Designing a minibinder against NrdI

The target is the ribonucleotide reduction protein NrdI from the Bacillus cereus group.

Target sequence: MEKIDLLYDSMTGNVKRFANKFTEFSFNTKPIKSISKIENEFILLTYTTGIAQIPPTTKEFLETHKSLLPEMCLGVVSSGNRNWGDNFAASGDKIEAEYHIRLLHKIEMAGSKKDVDIITQKVNIICSNNPFHKFNEPSTNMFPRKIDTILS

Starting binder sequence: MSKELRRARKLIRRRYSDPEEQLEYISYIMDALFRAEEGPEEDDDEDKEQTELASAVLSADDDDEIDAAAEALLEFFEKKLAQ

Predicted structure:
Amino acid sequence: MEKIDLLYDSMTGNVKRFANKFTEFSFNTKPIKSISKIENEFILLTYTTGIAQIPPTTKEFLETHKSLLPEMCLGVVSSGNRNWGDNFAASGDKIEAEYHIRLLHKIEMAGSKKDVDIITQKVNIICSNNPFHKFNEPSTNMFPRKIDTILS
Amino acid sequence: MSKELRRARKLIRRRYSDPEEQLEYISYIMDALFRAEEGPEEDDDEDKEQTELASAVLSADDDDEIDAAAEALLEFFEKKLAQ
């Protein structure tokens, strides 16, 4: 798998701490404020602000790069606090509805290693189903193809 | 923590006139107070500062101390947003 960016937005440190749990070589972690040009496929890691709202900084990023999202954004992960009940991590639902970006996973606060494993598995499935993603990348020497049509 | 949150909400309502902005800062304060119980990330000076400020809210002995600590934490987030 070629390098995929983990782009994160973090006000209170939860999402930054979660992003730092991804220690695999194939992920390159950067804050969205450092991004002026999208050069690699990426996952967006963000939080939920106020009541079920997309952070203004995340929204600005998505609007700035809107035309590239279908091609370059593999999905979004949203963080929340379960004390918000039905609004738990709902920024991810709003991003999916407004920008047509796949919501990969919701995490509570800074998440866990189980959350990392789930997200990594989903990304591997997405990349395996995209033949153009593998052009000119001999490092994709996969064993017999396994099609997993279940995405949870 | 409920007294600290009630006082922080009161300060936020006085400090910001926009209801949406008020809710954003309430969510930042809540997250910071919950995160302070986990301790800061080592090598992250900003996280250490946030944790220190949030811990000051949680350890305050009276309403004036709560208010002063909460205001400092609000200023931390205001500065961060201005960057």

All structures and binding effects described here are inferred by computation, not observed in experiments.

1. With E24K, E38D and E41P, the binder is expected to bind less tightly than the starting design, which remains the current lead. In helix 2, Glu24 rests against target Thr49 and Pro56, whereas lysine only grazes the surface. Glu38 and loop residue Glu41 both give up salt bridges to target Arg17, and a new bridge from binder Glu42 apparently cannot offset the combined losses.

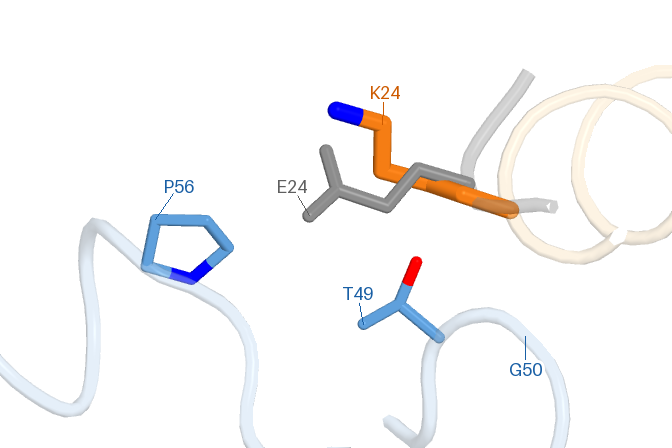
E24K beside target Thr49, Gly50 and Pro56, with the old side chain in gray, the new one in orange and target residues in blue. Each close-up shows one of several predicted models, with close polar atoms joined by dashes; the text follows the consensus of the predictions, so the two can differ.

2. Should T51L be made, recognition of the target is predicted to deteriorate sharply. Binder Thr51, in helix 3, has no lasting contact with the target, yet the mutant cannot be placed reliably. The contacts do not explain this result.

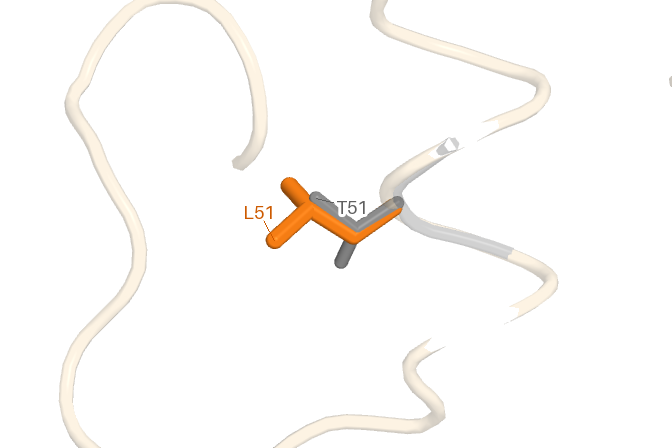
T51L, with the mutant laid onto the earlier design's pose.

3. Given E41S and Q50N, modelled binding drops. Asn50 in helix 3 preserves glutamine's hydrogen bond to the backbone of target Thr12, but the neutral Ser41 cannot keep the salt bridge to target Arg17. Binder Asp43 takes up that pairing, while binder Arg35 loses its hydrogen bond to target Asn14. Either swap could be responsible.

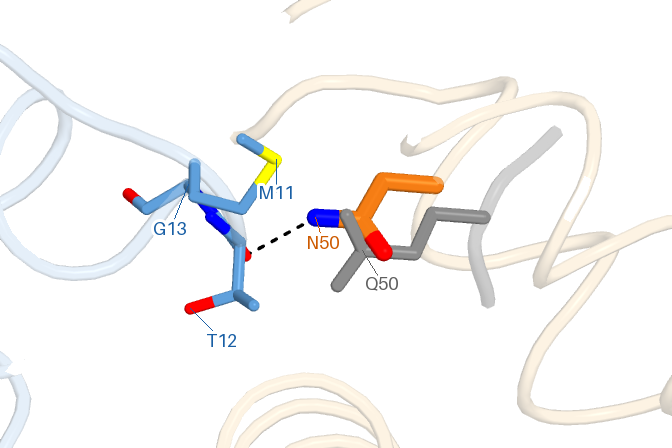
Q50N beside target Met11, Thr12 and Gly13.

4. The mutant carrying R14K, E24I and E41D is predicted to lose affinity. Binder position 14, in helix 1, stays clear of the target, and Asp41 retains the bridge to target Arg17. Ile24 trades target Pro56 for Gln53, while the hydrogen bond from binder Tyr28 moves from target Thr49 to Tyr47. That shift may contribute, as may the loss, once again, of binder Arg35's bond to target Asn14.

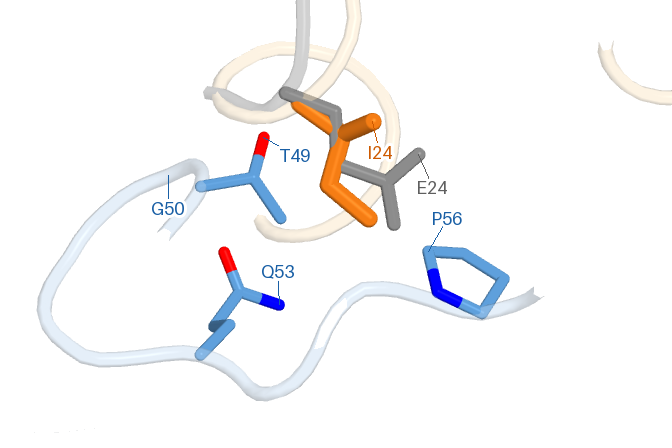
E24I with target Thr49, Gly50, Gln53 and Pro56.

5. With K3R, E24K and R35Y, the binder is expected to bind more tightly, and all three swaps enter the current lead. Arg35 in helix 2 holds a positive charge close to target Arg17. Tyrosine removes that repulsion, lies against target Gly13, Asn14 and Arg17, and hydrogen-bonds to the arginine. Binder Met30 also gains contact with target Asn81 and Asn83, although binder Glu41 loses its salt bridge. Since Arg3 is off the interface and Lys24 scarcely reaches it, R35Y is the likeliest cause, but it is not tested alone.

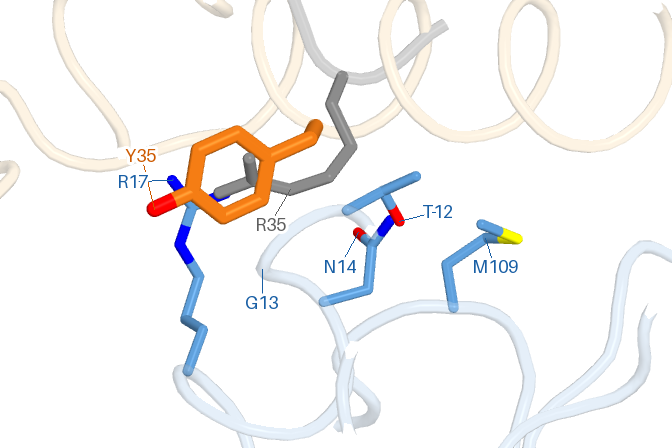
R35Y among target Thr12, Gly13, Asn14, Arg17 and Met109.

6. Should A32M, E38Y and P40V be made, predicted recognition deteriorates. Met32 in helix 2 makes fuller contact with target Thr12 than alanine does. However, Tyr38 loses glutamate's faint contact with target Arg17, and Val40 in the loop loses proline's packing against it. Binder Met30 also leaves target Asn81 and Asn83, so the losses seem to outweigh the added packing.

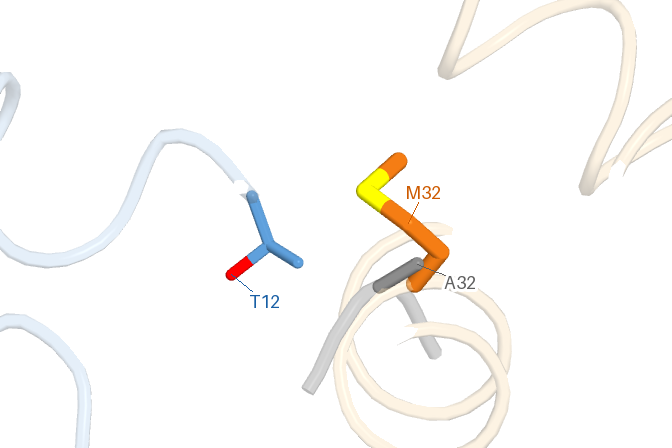
A32M next to target Thr12.

7. Given K80F, computed binding drops steeply, and no dependable bound arrangement emerges. Lys80 in helix 4 lies along target Met11 and hydrogen-bonds to its backbone. A phenyl ring has no donor for such a bond, and its bulk may also fit poorly.

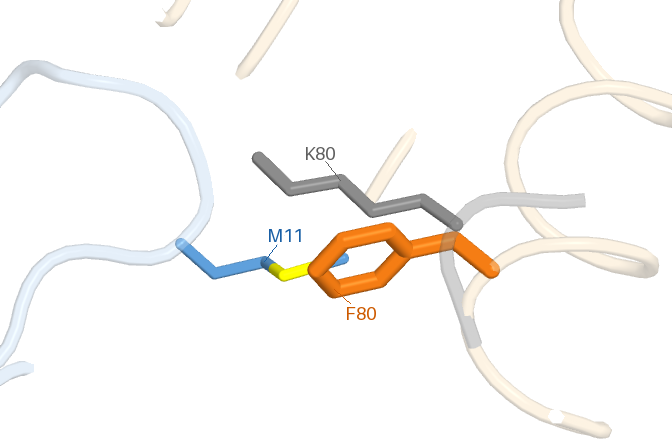
K80F next to target Met11.

8. The mutant with Y28M and F34M, both in helix 2, is expected to lose affinity. Met34 keeps phenylalanine's contacts with target Asn81 and Met109. Met28 still meets target Met11, but loses both the packing and the hydrogen bond that tyrosine makes with target Thr49. The missing ring and hydroxyl are therefore the more plausible cause.

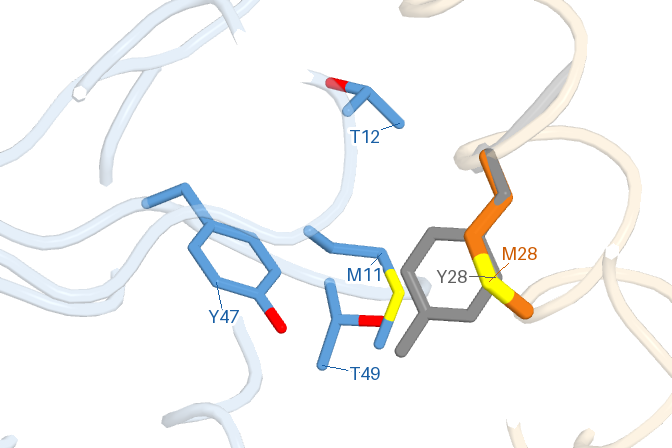
Y28M with target Met11, Thr12, Tyr47 and Thr49.

9. With K24Y and E46I, the binder is expected to bind far less tightly, and its placement becomes uncertain. Lys24 only skims target Thr49 and Gly50, and Glu46 in helix 3 only skims target Lys16 and Lys33. Such light contacts explain little, though removing an acid near these lysines may weaken electrostatic attraction.

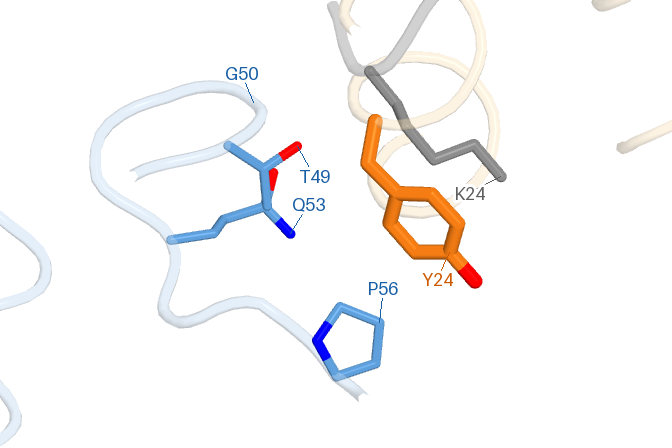
K24Y with target Thr49, Gly50, Gln53 and Pro56.

10. Should E38M and P40L be made, recognition is predicted to deteriorate greatly. Glu38 brushes target Arg17 and Pro40 sits against it, but neither hydrophobic replacement stays in contact. Binder Asp31 also loses its backbone hydrogen bond to target Asn14, and binder Phe34 leaves target Met109. As in mutant 6, changing the junction of helix 2 and the loop seems to unsettle contacts farther along the helix.

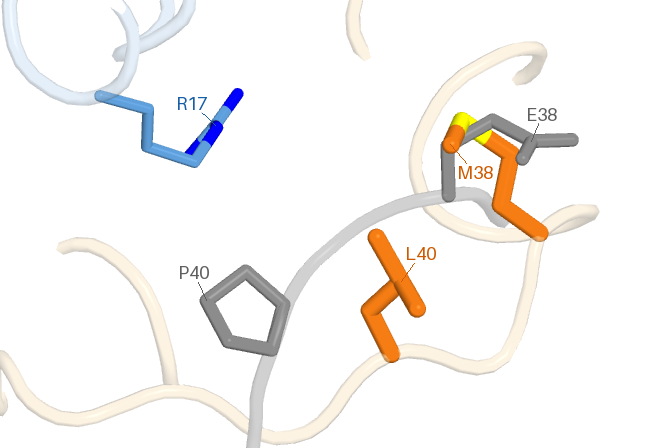
E38M and P40L near target Arg17.

11. Given D31L, modelled binding falls sharply, leaving no trustworthy complex. Asp31 in helix 2 fits against target Thr12 and Met109 and makes a backbone hydrogen bond with target Asn14. Leucine is bulkier and nonpolar, which suggests that this site needs a compact polar side chain.

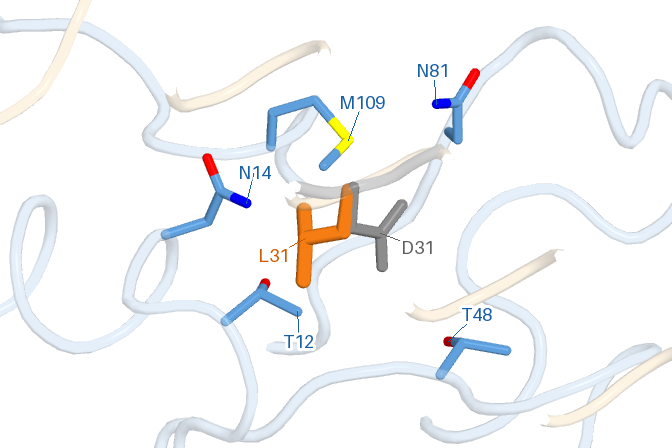
D31L laid onto the earlier pose, with target Thr12, Asn14, Thr48, Asn81 and Met109.

12. The L23A mutant is predicted to gain affinity and becomes the current lead. Leu23 in helix 2 contacts target Ile51 and Trp84. Alanine gives up the tryptophan, keeps the isoleucine and adds target Gly50. Its small methyl group may let the helix settle more comfortably against this target loop.

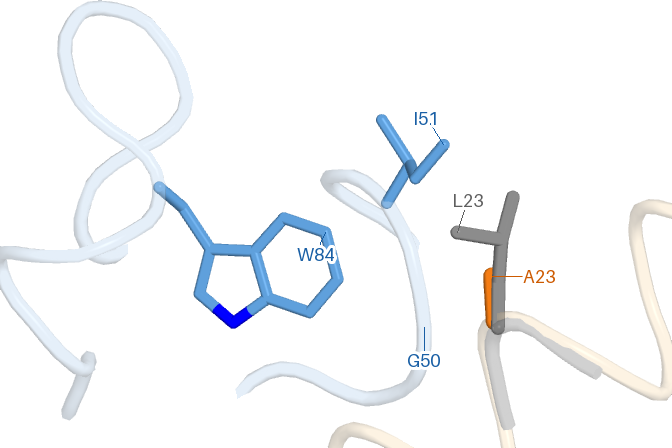
L23A with target Gly50, Ile51 and Trp84.

13. With D44S, the binder is expected to bind much less tightly, and it finds no convincing position on the target. Asp44 in the binder's loop forms a salt bridge with target Lys16. Serine is polar but uncharged, so the loss of that ion pair is the probable cause.

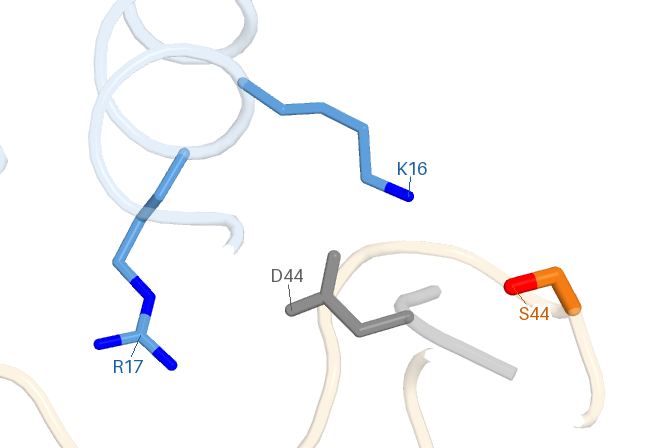
D44S laid onto the earlier pose, beside target Lys16 and Arg17.

14. Should D43E be made, computed recognition deteriorates. The swap lengthens a loop side chain while keeping its charge. Neither acid holds a steady contact with the target, so the contacts leave the decline unexplained.

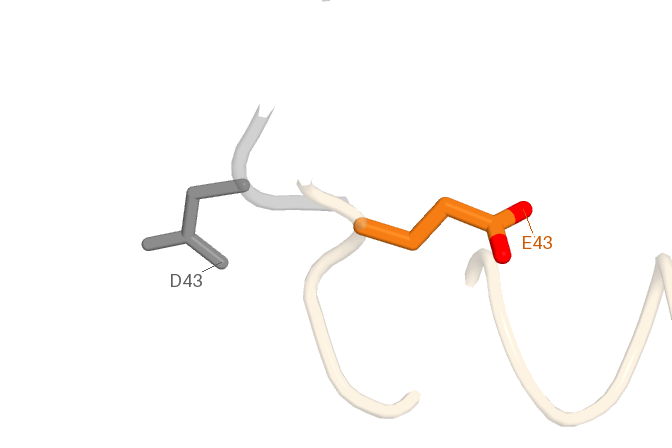
D43E, with the old binder laid onto the new pose.

15. Given I26L and E41P, predicted binding rises, and both swaps join the current lead. Position 26 in helix 2 stays off the target, and position 41 only grazes target Arg17 before and after. The gains come next door, where binder Pro40 makes a backbone hydrogen bond to that arginine and binder Glu42 forms a salt bridge with it. Proline restricts the backbone and may shape the loop favorably, although a role for Leu26 cannot be excluded. E41P also appears in the unsuccessful mutant 1, but there it has different companions and removes a salt bridge that is already gone here.

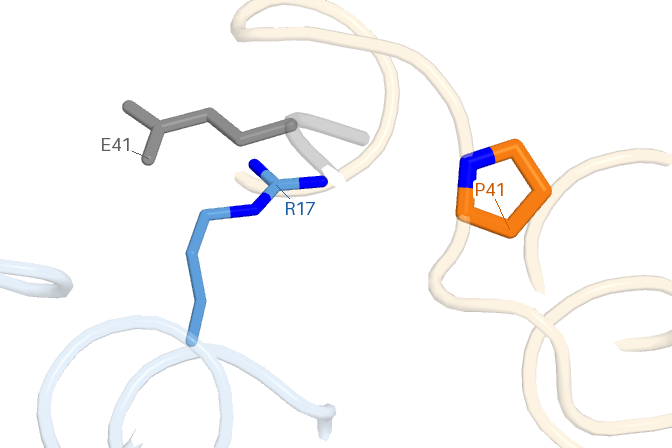
E41P near target Arg17, with the old binder laid onto the new pose.

16. The mutant with Y28W, D47E and F77I is expected to lose much of its affinity, and its binding mode is unresolved. Tryptophan lacks the hydroxyl that Tyr28 offers target Thr49. Glutamate lengthens the helix 3 acid that pairs with target Lys16, and isoleucine replaces the helix 4 ring lying against target Met11 and Thr12. Any of these could disturb the fit.

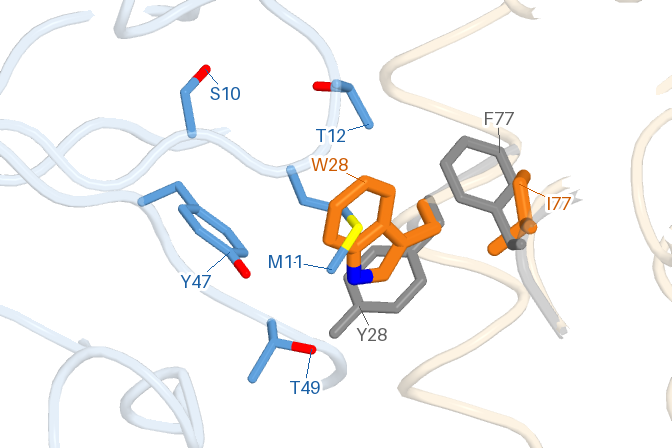
Y28W and F77I laid onto the earlier pose, with target Ser10, Met11, Thr12, Tyr47 and Thr49.

17. With D44E and L81W, the binder is expected to bind far less tightly, with no reliable placement. Glu44 keeps the charge that pairs with target Lys16, but its extra length may spoil the geometry. Alternatively, tryptophan may be too large at the end of helix 4, where Leu81 just brushes target Met11.

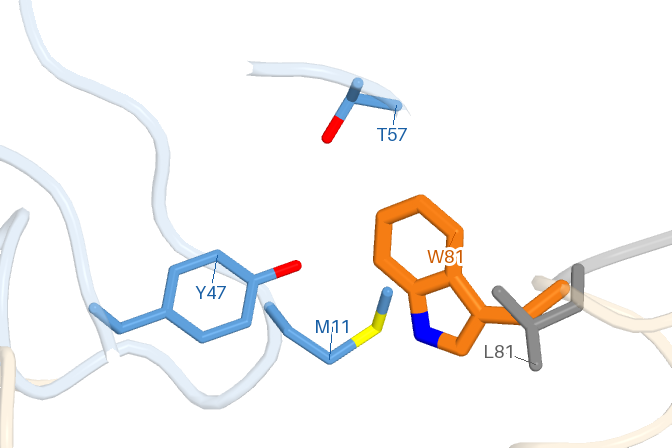
L81W laid onto the earlier pose, with target Met11, Tyr47 and Thr57.

18. Should F77L be made, recognition is predicted to continue about unaltered, and the current lead keeps Phe77. Leucine makes only glancing contact with target Met11 and Thr12, and binder Met30 loses touch with target Asn81. The fuller packing of the aromatic ring thus appears dispensable.

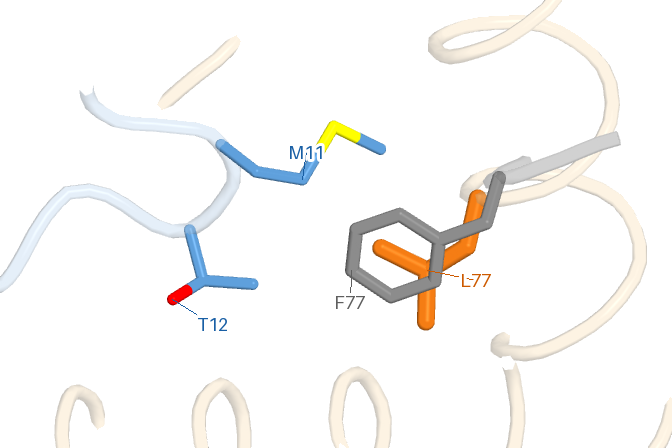
F77L beside target Met11 and Thr12.

19. Given S27F, F34L and K80R, modelled binding drops heavily, and the complex is no longer well defined. Ser27 in helix 2 sits against target Gly50 and hydrogen-bonds to its backbone, probably leaving little room for a ring. The other swaps alter residues that contact target Met109 and Met11, so the blame cannot be assigned to S27F alone.

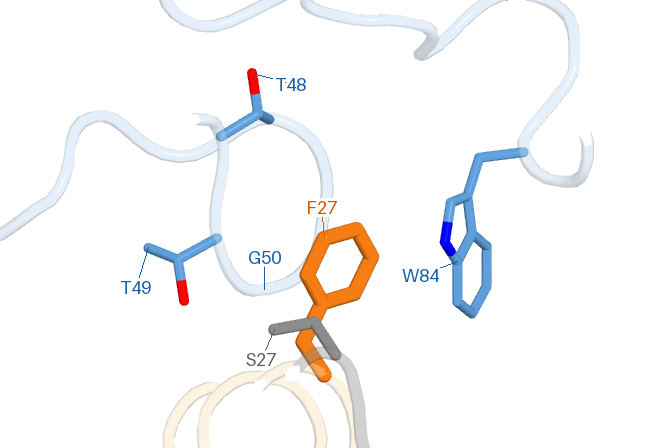
S27F with target Thr48, Thr49, Gly50 and Trp84.

The best design overall is mutant 15, which carries K3R, L23A, E24K, I26L, R35Y and E41P. It is predicted to bind far better than the starting design, and its interface is modelled with confidence.

Final sequence: MSRELRRARKLIRRRYSDPEEQAKYLSYIMDALFYAEEGPPEDDDEDKEQTELASAVLSADDDDEIDAAAEALLEFFEKKLAQ

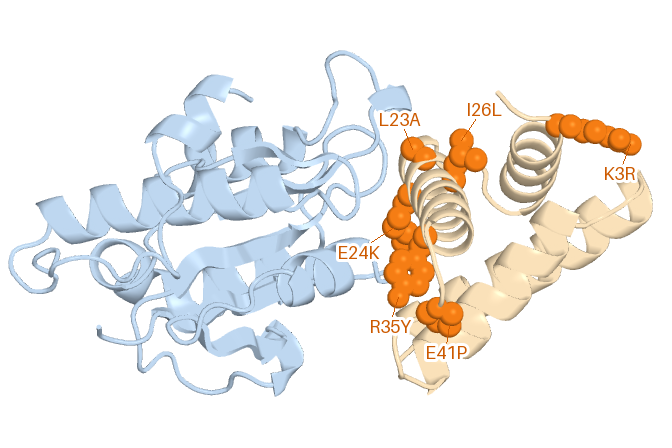
The final complex, with the target in pale blue, the binder in pale orange and the side chains that differ from the start as orange spheres.

The predictions favor an interface carried by binder helix 2. Small residues, Ala23 and Ser27, suit the target loop around Gly50. Binder Tyr28 supplies a ring and a hydroxyl for target Thr49, and binder Asp31 provides a compact polar group near target Thr12, Asn14 and Asn81. Binder Met30 and Phe34 add hydrophobic packing against target Trp84 and Met109, respectively. Beside target Arg17, the favored design has a neutral tyrosine at position 35 in place of a positive charge.

Beyond that helix, the predictions favor acids facing the target's basic patch: binder Glu38 and Glu42 for Arg17, and binder Asp44 and Asp47 for Lys16, with prolines at 40 and 41 perhaps shaping the loop. Binder Gln50 and Lys80 provide hydrogen bonds to the target backbone at Thr12 and Met11. The clearest things to avoid are leucine at binder position 31 or 51, phenylalanine at 80 and loss of the charge at 44. Even a conservative loop swap such as D43E lowers predicted binding, whereas position 77 tolerates leucine.